# Stepwise mutation of a minibinder against a YkuS family protein

The target is a YkuS family protein from Bacillota.

Target sequence: MQGIIAVEKTLSKLADILETKGYEIVDLSESDLVGVDAIVVGGTDINLLNIQDTATDVPVINATGKTFNEIIEELGRM

Starting minibinder sequence: SRRATFRRLEARFEEASRARRMSREARELKEQIKSLMRELDANLREEERGGPDEARDREIKRLFLQIILKLYLFRKQIRRDNQ

All structures and binding outcomes here come from computation, not measurement.

## Step 1: Arg8→Glu/Leu36→Ala/Gln66→Phe

On the binder, Arg8 in helix 1 and Leu36 in helix 2 make no lasting target contact, while Gln66 in helix 3 rests against the target's Asp32. The modeled complex suggests that these mutations tighten binding, and the variant becomes the parent sequence.

Phe66 reaches target Leu33 as well as Asp32, and binder Arg62 now engages the same loop. A nonpolar side chain may suit Leu33 better than an amide does, though no mutation is tested alone.

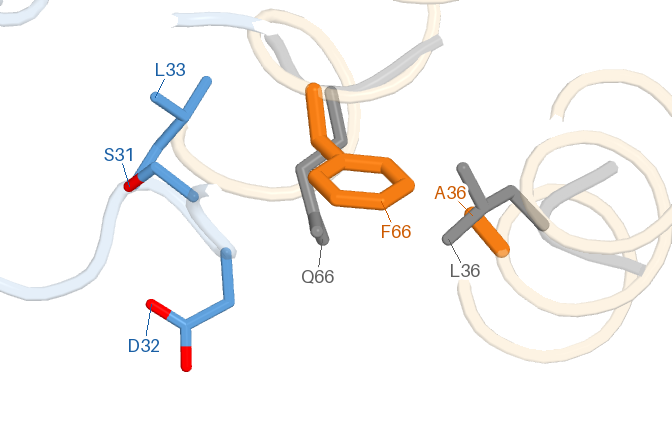
Gln66→Phe and Leu36→Ala are shown with target Ser31, Asp32 and Leu33, with old side chains gray, new ones orange and target residues blue. Throughout, dashed lines are the polar contacts of just the one model drawn; the text goes by what most predictions agree on, which may be fewer bonds.

## Step 2: Lys61→Asp/Tyr72→Trp

In helix 3, Lys61 forms a salt bridge with target Asp57. Tyr72 hydrogen-bonds to the target's Glu8 and Gly43 backbone, nestling against Val41, Asp45 and Ile46. Predicted binding after these mutations is sharply reduced, so the parent sequence stays.

The variant cannot be placed reliably on the target. Plausibly, aspartate repels Asp57, while tryptophan is too bulky and lacks tyrosine's hydroxyl.

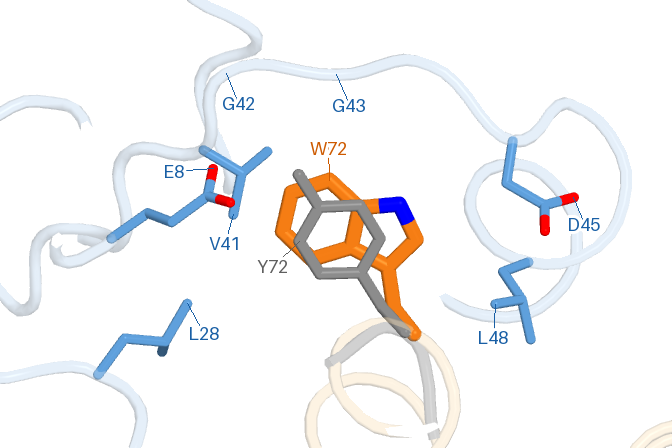
Tyr72→Trp is shown with target residues including Glu8, Val41, Gly43 and Asp45.

## Step 3: Gln32→Lys/Phe66→Met

Binder Gln32, in helix 2, only grazes target Ser29, and Phe66 covers target Asp32 and Leu33. The computed binding call is a gain, and both mutations are carried forward.

Lys32 hydrogen-bonds to the target's Ser29 backbone and pairs with its Glu30. Met66 stays against Asp32, and binder Lys70 adds a hydrogen bond to the target's Ser31 backbone. Either the new charge pair or methionine's flexibility could help the binder settle onto this loop.

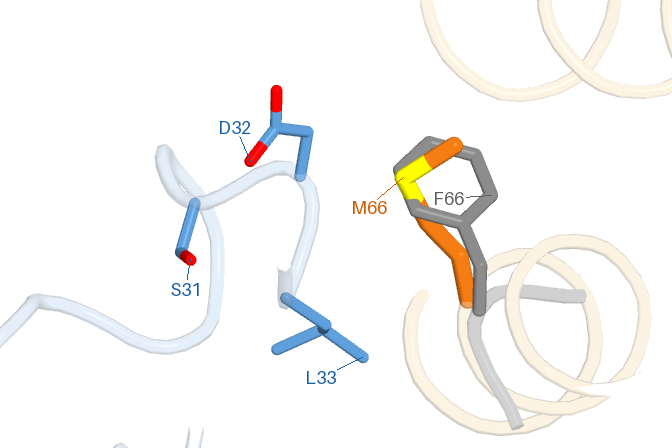
Phe66→Met is shown beside target Ser31, Asp32 and Leu33.

## Step 4: Met66→Thr/Lys70→Leu

Met66 lies against target Asp32, and Lys70, a turn further along helix 3, hydrogen-bonds to the backbone of target Leu28, Ser29 and Ser31. In the model, this pair seems strongly unfavorable to binding, and it is dropped.

Both new side chains merely brush the loop, and binder Arg62 loses touch with target Leu33. Leucine cannot replace lysine's hydrogen bonds, and threonine is short and less suited to a helix. Either could contribute.

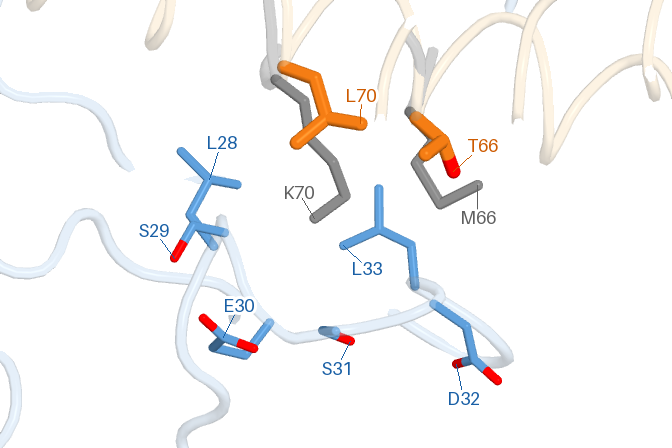
Lys70→Leu and Met66→Thr are shown along the target loop from Leu28 to Leu33.

## Step 5: Lys32→Gln/Arg58→Lys

Binder Lys32 engages target Ser29 and Glu30, whereas Arg58 in helix 3 has no regular partner. The variant is predicted to be roughly affinity-neutral, and the parent sequence is kept.

Gln32 gives up the salt bridge and hydrogen bond at little apparent cost. This hints that Met66 matters more than Lys32 in step 3.

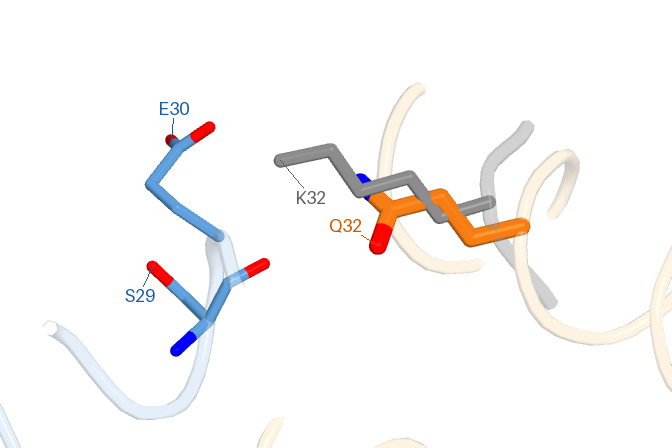
Lys32→Gln is shown with target Ser29 and Glu30.

## Step 6: Leu69→Val/Lys70→Gln

Leu69 in helix 3 sits against the target's hydrophobic Leu28 and Ile39, while Lys70 holds the nearby loop backbone. The modeled complex suggests that these mutations loosen binding relative to the parent sequence, which stands.

Val69 touches target Leu28 and Leu33 but misses Ile39, and Gln70 finds no stable partner. Binder Leu73 also leaves Leu28. Valine's shorter reach is a plausible cause, perhaps compounded by the lost hydrogen bonds.

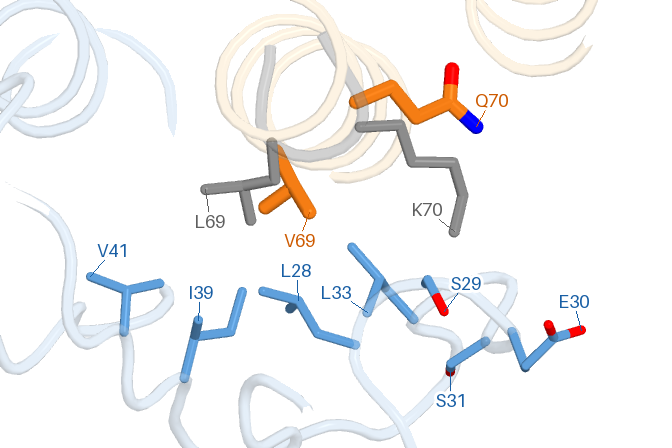
Leu69→Val and Lys70→Gln are shown with target residues including Leu28, Ser29, Leu33 and Ile39.

## Step 7: Thr5→His/Met66→Arg

Thr5 in helix 1 skims target Thr54, and Met66 leans on target Asp32. Binding after these mutations is predicted to be reduced, so neither is kept.

His5 and Arg66 hydrogen-bond to the backbones of target Leu49 and Asp32, respectively. However, binder Arg62 and Leu65 lose target Leu33, and binder Arg75 loses its salt bridge to target Asp45. The new polar contacts may not repay those that disappear.

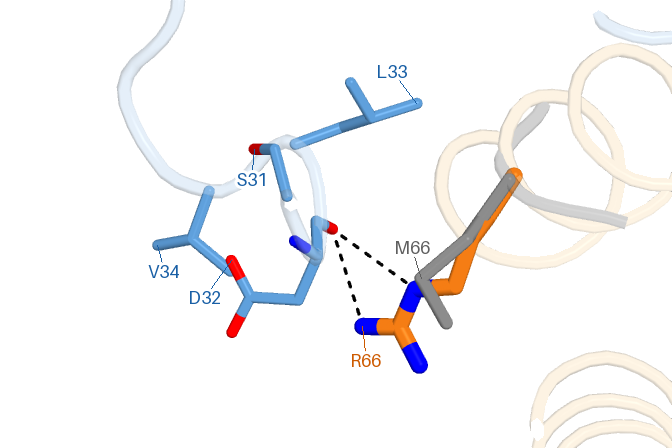
Met66→Arg is shown with target Ser31, Asp32, Leu33 and Val34.

## Step 8: Arg12→Tyr/Leu69→Met

Arg12 in helix 1 hardly reaches target Leu48, and Leu69 contacts target Leu28 and Ile39. The computed binding call is a large gain, making this the new parent sequence.

Tyr12 hydrogen-bonds to target Asn47 and lies against it and Ile51. Met69 keeps leucine's partners and adds target Leu33. Its long, unbranched side chain probably fits this hydrophobic patch more fully, although this step cannot divide the credit.

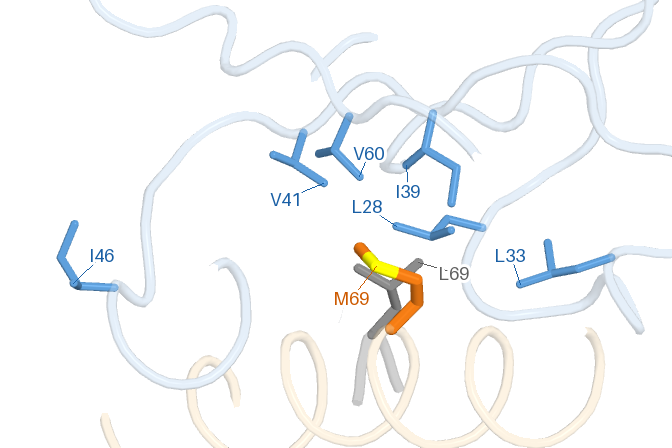
Leu69→Met is shown among target residues including Leu28, Leu33, Ile39 and Val41.

## Step 9: Leu9→Met/Arg75→Asp

Leu9 in helix 1 touches target Ile51, and Arg75 in helix 3 pairs with target Asp45. Placed in the parent sequence, these mutations seem highly unfavorable to predicted binding and are discarded.

Met9 still meets Ile51, but Asp75 puts a negative charge beside Asp45, and binder Tyr12 leaves target Asn47 and Ile51 for Leu48. Turning an attraction into a repulsion is the likeliest explanation.

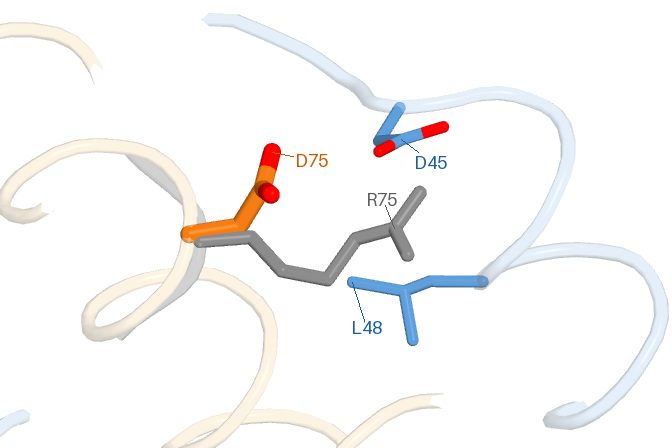
Arg75→Asp is shown with target Asp45 and Leu48.

## Step 10: Leu65→Ser/Met66→Ser/Met69→Leu

Leu65 in helix 3 nests among target Leu33, Ile39, Thr56 and Val58, and both methionines also touch Leu33. The variant is predicted to be strongly affinity-reducing, so the parent sequence remains.

Ser65 hydrogen-bonds to target Gln52 and Thr56, Ser66 scarcely reaches Leu33, and Leu69 loses it. Small polar side chains probably cannot make up for the hydrophobic surface left uncovered.

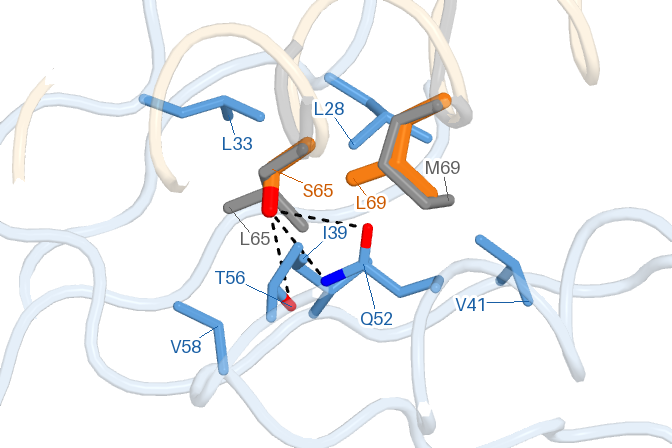
Leu65→Ser and Met69→Leu are shown with target residues including Leu33, Ile39, Gln52 and Thr56.

## Step 11: Lys61→Tyr/Lys76→Arg

These helix 3 lysines form salt bridges, Lys61 with target Asp57 and Lys76 with target Glu8. The modeled complex suggests that replacing them greatly loosens binding, and the variant is set aside.

Arg76 preserves its bridge, whereas Tyr61 trades the charge pair for contact with target Ala55. Losing the Asp57 pairing may be responsible, but a cost from the larger arginine cannot be excluded.

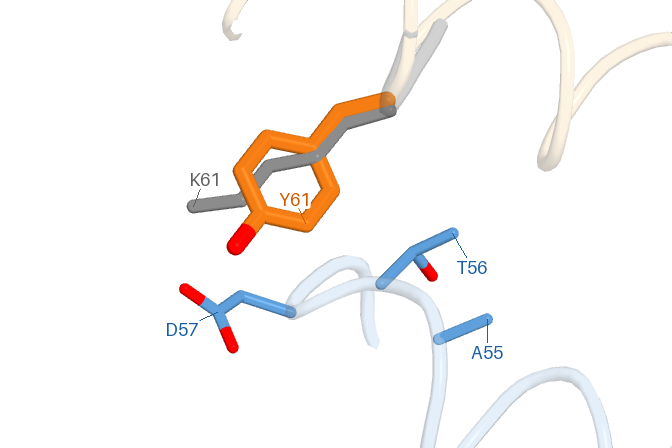
Lys61→Tyr is shown with target Ala55, Thr56 and Asp57.

## Step 12: Arg62→Val/Phe64→Leu

In helix 3, Arg62 hydrogen-bonds to the target's Asp32 backbone and lies along Leu33 and Val34, while Phe64 touches target Ala55. Predicted binding after these mutations is essentially unchanged, and the parent sequence is retained.

Val62 keeps only Val34, and Leu64 makes just glancing contact. The tolerance suggests that both positions play a secondary role.

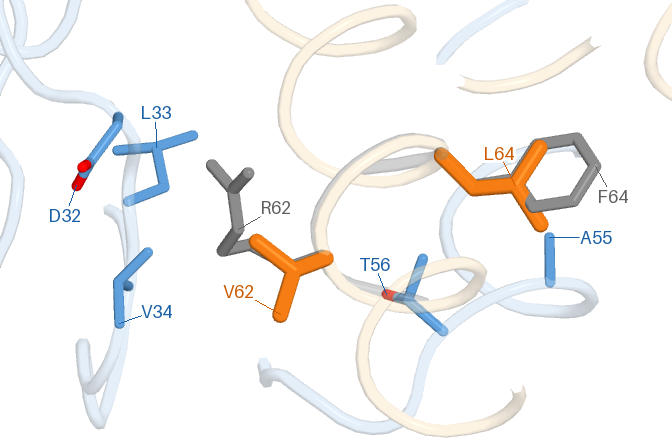
Arg62→Val and Phe64→Leu are shown with target Asp32, Leu33, Val34, Ala55 and Thr56.

## Step 13: Glu31→Ala/Met69→Leu

Binder Glu31 in helix 2 has no persistent target contact, while Met69 spans target Leu28, Leu33 and Ile39. The computed binding call is a loss, so neither mutation is adopted.

Ala31 also stays clear of the target, and Leu69 again lacks the Leu33 contact. This supports a role for methionine's reach, assuming the change at binder position 31 has little indirect effect.

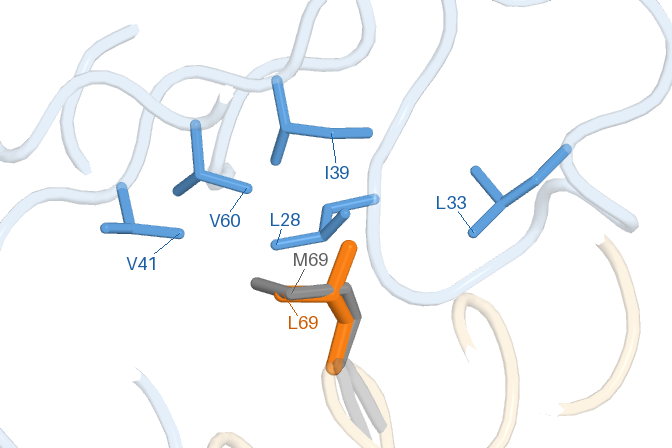
Met69→Leu is shown with target Leu28, Leu33, Ile39, Val41 and Val60.

## Step 14: Glu8→Lys/Ile68→Val/Lys76→Arg

The binder's Glu8 touches target Ile51, and Ile68 in helix 3 meets target Leu48, Ile51 and Gln52. Lys76 pairs with the target's own Glu8. In the model, this combination seems unfavorable to binding, and it is not carried forward.

Val68 loses Ile51 and Lys8 only grazes it, while Arg76 keeps the salt bridge. Thinner coverage of Ile51 may explain the decline, though Arg76 also appears in the unfavorable step 11.

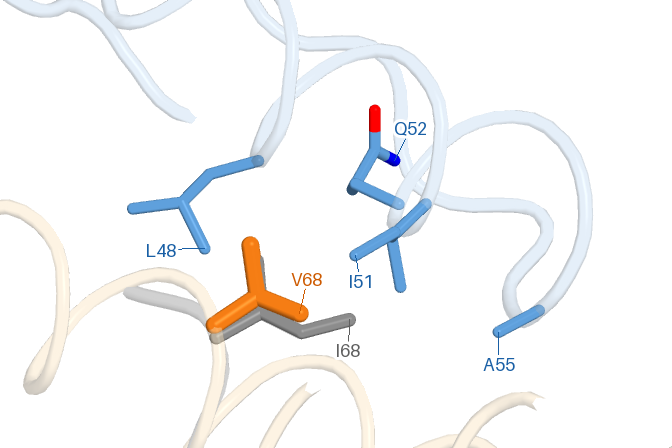
Ile68→Val is shown with target Leu48, Ile51, Gln52 and Ala55.

## Step 15: Met69→Val/Leu73→Phe

Met69 covers target Leu28, Leu33 and Ile39, and Leu73, a helical turn away, contacts target Glu8, Leu28 and Ser29. The variant is expected to be strongly affinity-reducing and is rejected.

Phe73 keeps the same partners, but Val69 falls short of Ile39. Binder Tyr12 and Lys32 also lose their polar bonds to the target. A short, branched valine may leave a gap that shifts how the binder sits.

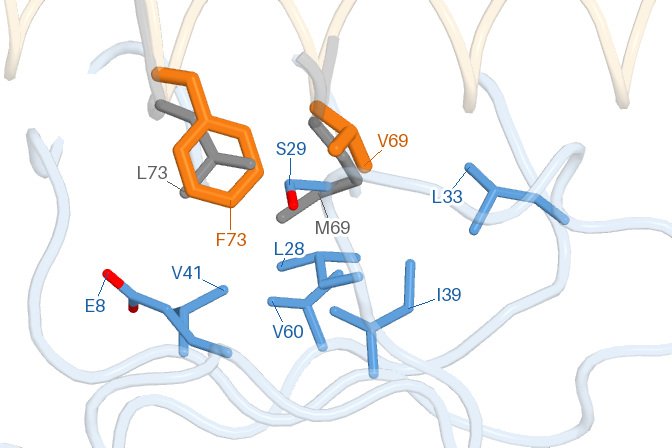
Met69→Val and Leu73→Phe are shown with target residues including Glu8, Leu28, Leu33 and Ile39.

## Step 16: Glu14→Arg/Met69→Val

Glu14 in helix 1 makes no sustained target contact, while Met69 bridges target Leu28, Leu33 and Ile39. The modeled complex suggests much looser binding with these mutations, leaving the parent sequence in place.

Arg14 gains no partner, Val69 again misses Ile39, and the same polar bonds vanish from binder Tyr12 and Lys32. Since the pattern recurs without Phe73, valine is the likely common cause.

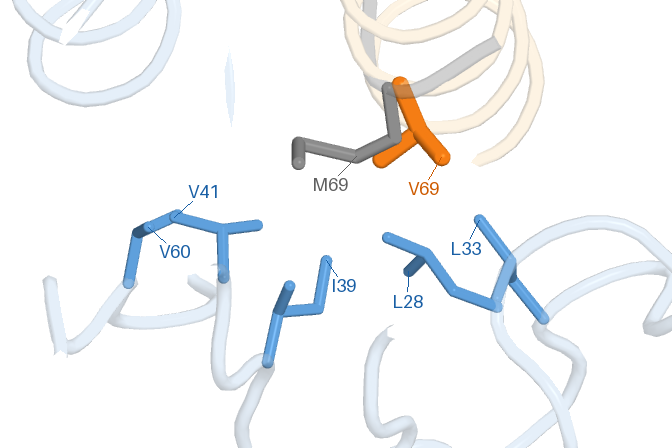
Met69→Val is shown with target Leu28, Leu33, Ile39, Val41 and Val60.

## Step 17: Tyr12→Ile/Phe64→Arg/Lys70→Leu

Tyr12 engages target Asn47 and Ile51, Phe64 rests on target Ala55, and Lys70 bonds to the target backbone around Ser29. The computed binding call is no appreciable change, and the parent sequence stays.

Ile12 and Leu70 only brush the target, and Arg64 has no steady partner. The contacts do not explain why so little changes. The result does caution against crediting Tyr12 for step 8 or blaming Leu70 for step 4.

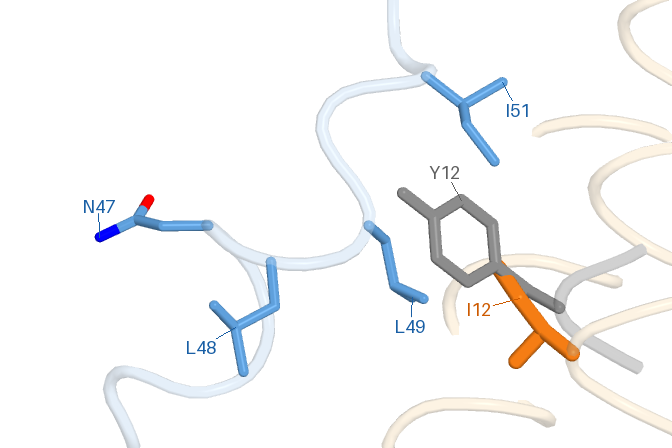
Tyr12→Ile is shown with target Asn47, Leu48, Leu49 and Ile51.

## The final design and what the target wants

The best design comes from step 8 and is predicted to bind far better than the start. It carries Arg8→Glu/Arg12→Tyr/Gln32→Lys/Leu36→Ala/Gln66→Met/Leu69→Met.

Final sequence: SRRATFRELEAYFEEASRARRMSREARELKEKIKSAMRELDANLREEERGGPDEARDREIKRLFLMIIMKLYLFRKQIRRDNQ

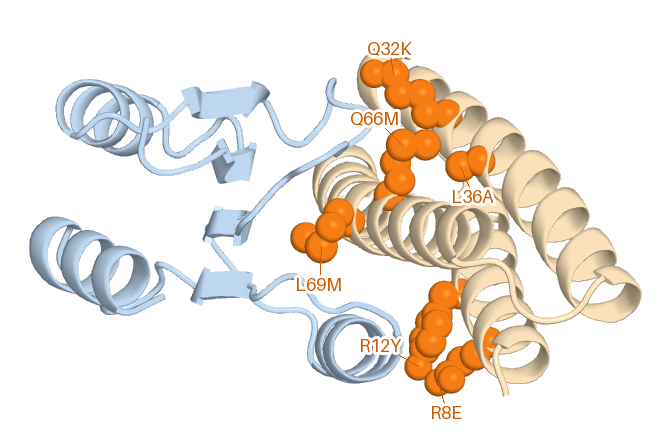
The final complex is shown with the target pale blue, the binder pale orange and side chains that differ from the start as orange spheres.

The predictions favor an interface carried by binder helix 3, with a hydrophobic center. The best-supported choice is Met69, which reaches target Leu28, Leu33 and Ile39 together. Binder Leu65 and Met66 extend the cover over Leu33, and Ile68 meets target Ile51.

Around that center, they favor positive side chains facing the target's acids: Lys61 opposite Asp57, Arg75 opposite Asp45 and Lys76 opposite Glu8. They also favor keeping Tyr72, with its hydrogen bonds to target Glu8 and Gly43. Binder positions 12, 32, 62, 64 and 70 appear more tolerant, although all these preferences are inferred from combined mutations.

The predictions argue against shortening the central hydrophobic side chains, especially to valine at 69, against small polar residues at 65 or 66, and against acidic residues facing target Asp45 or Asp57.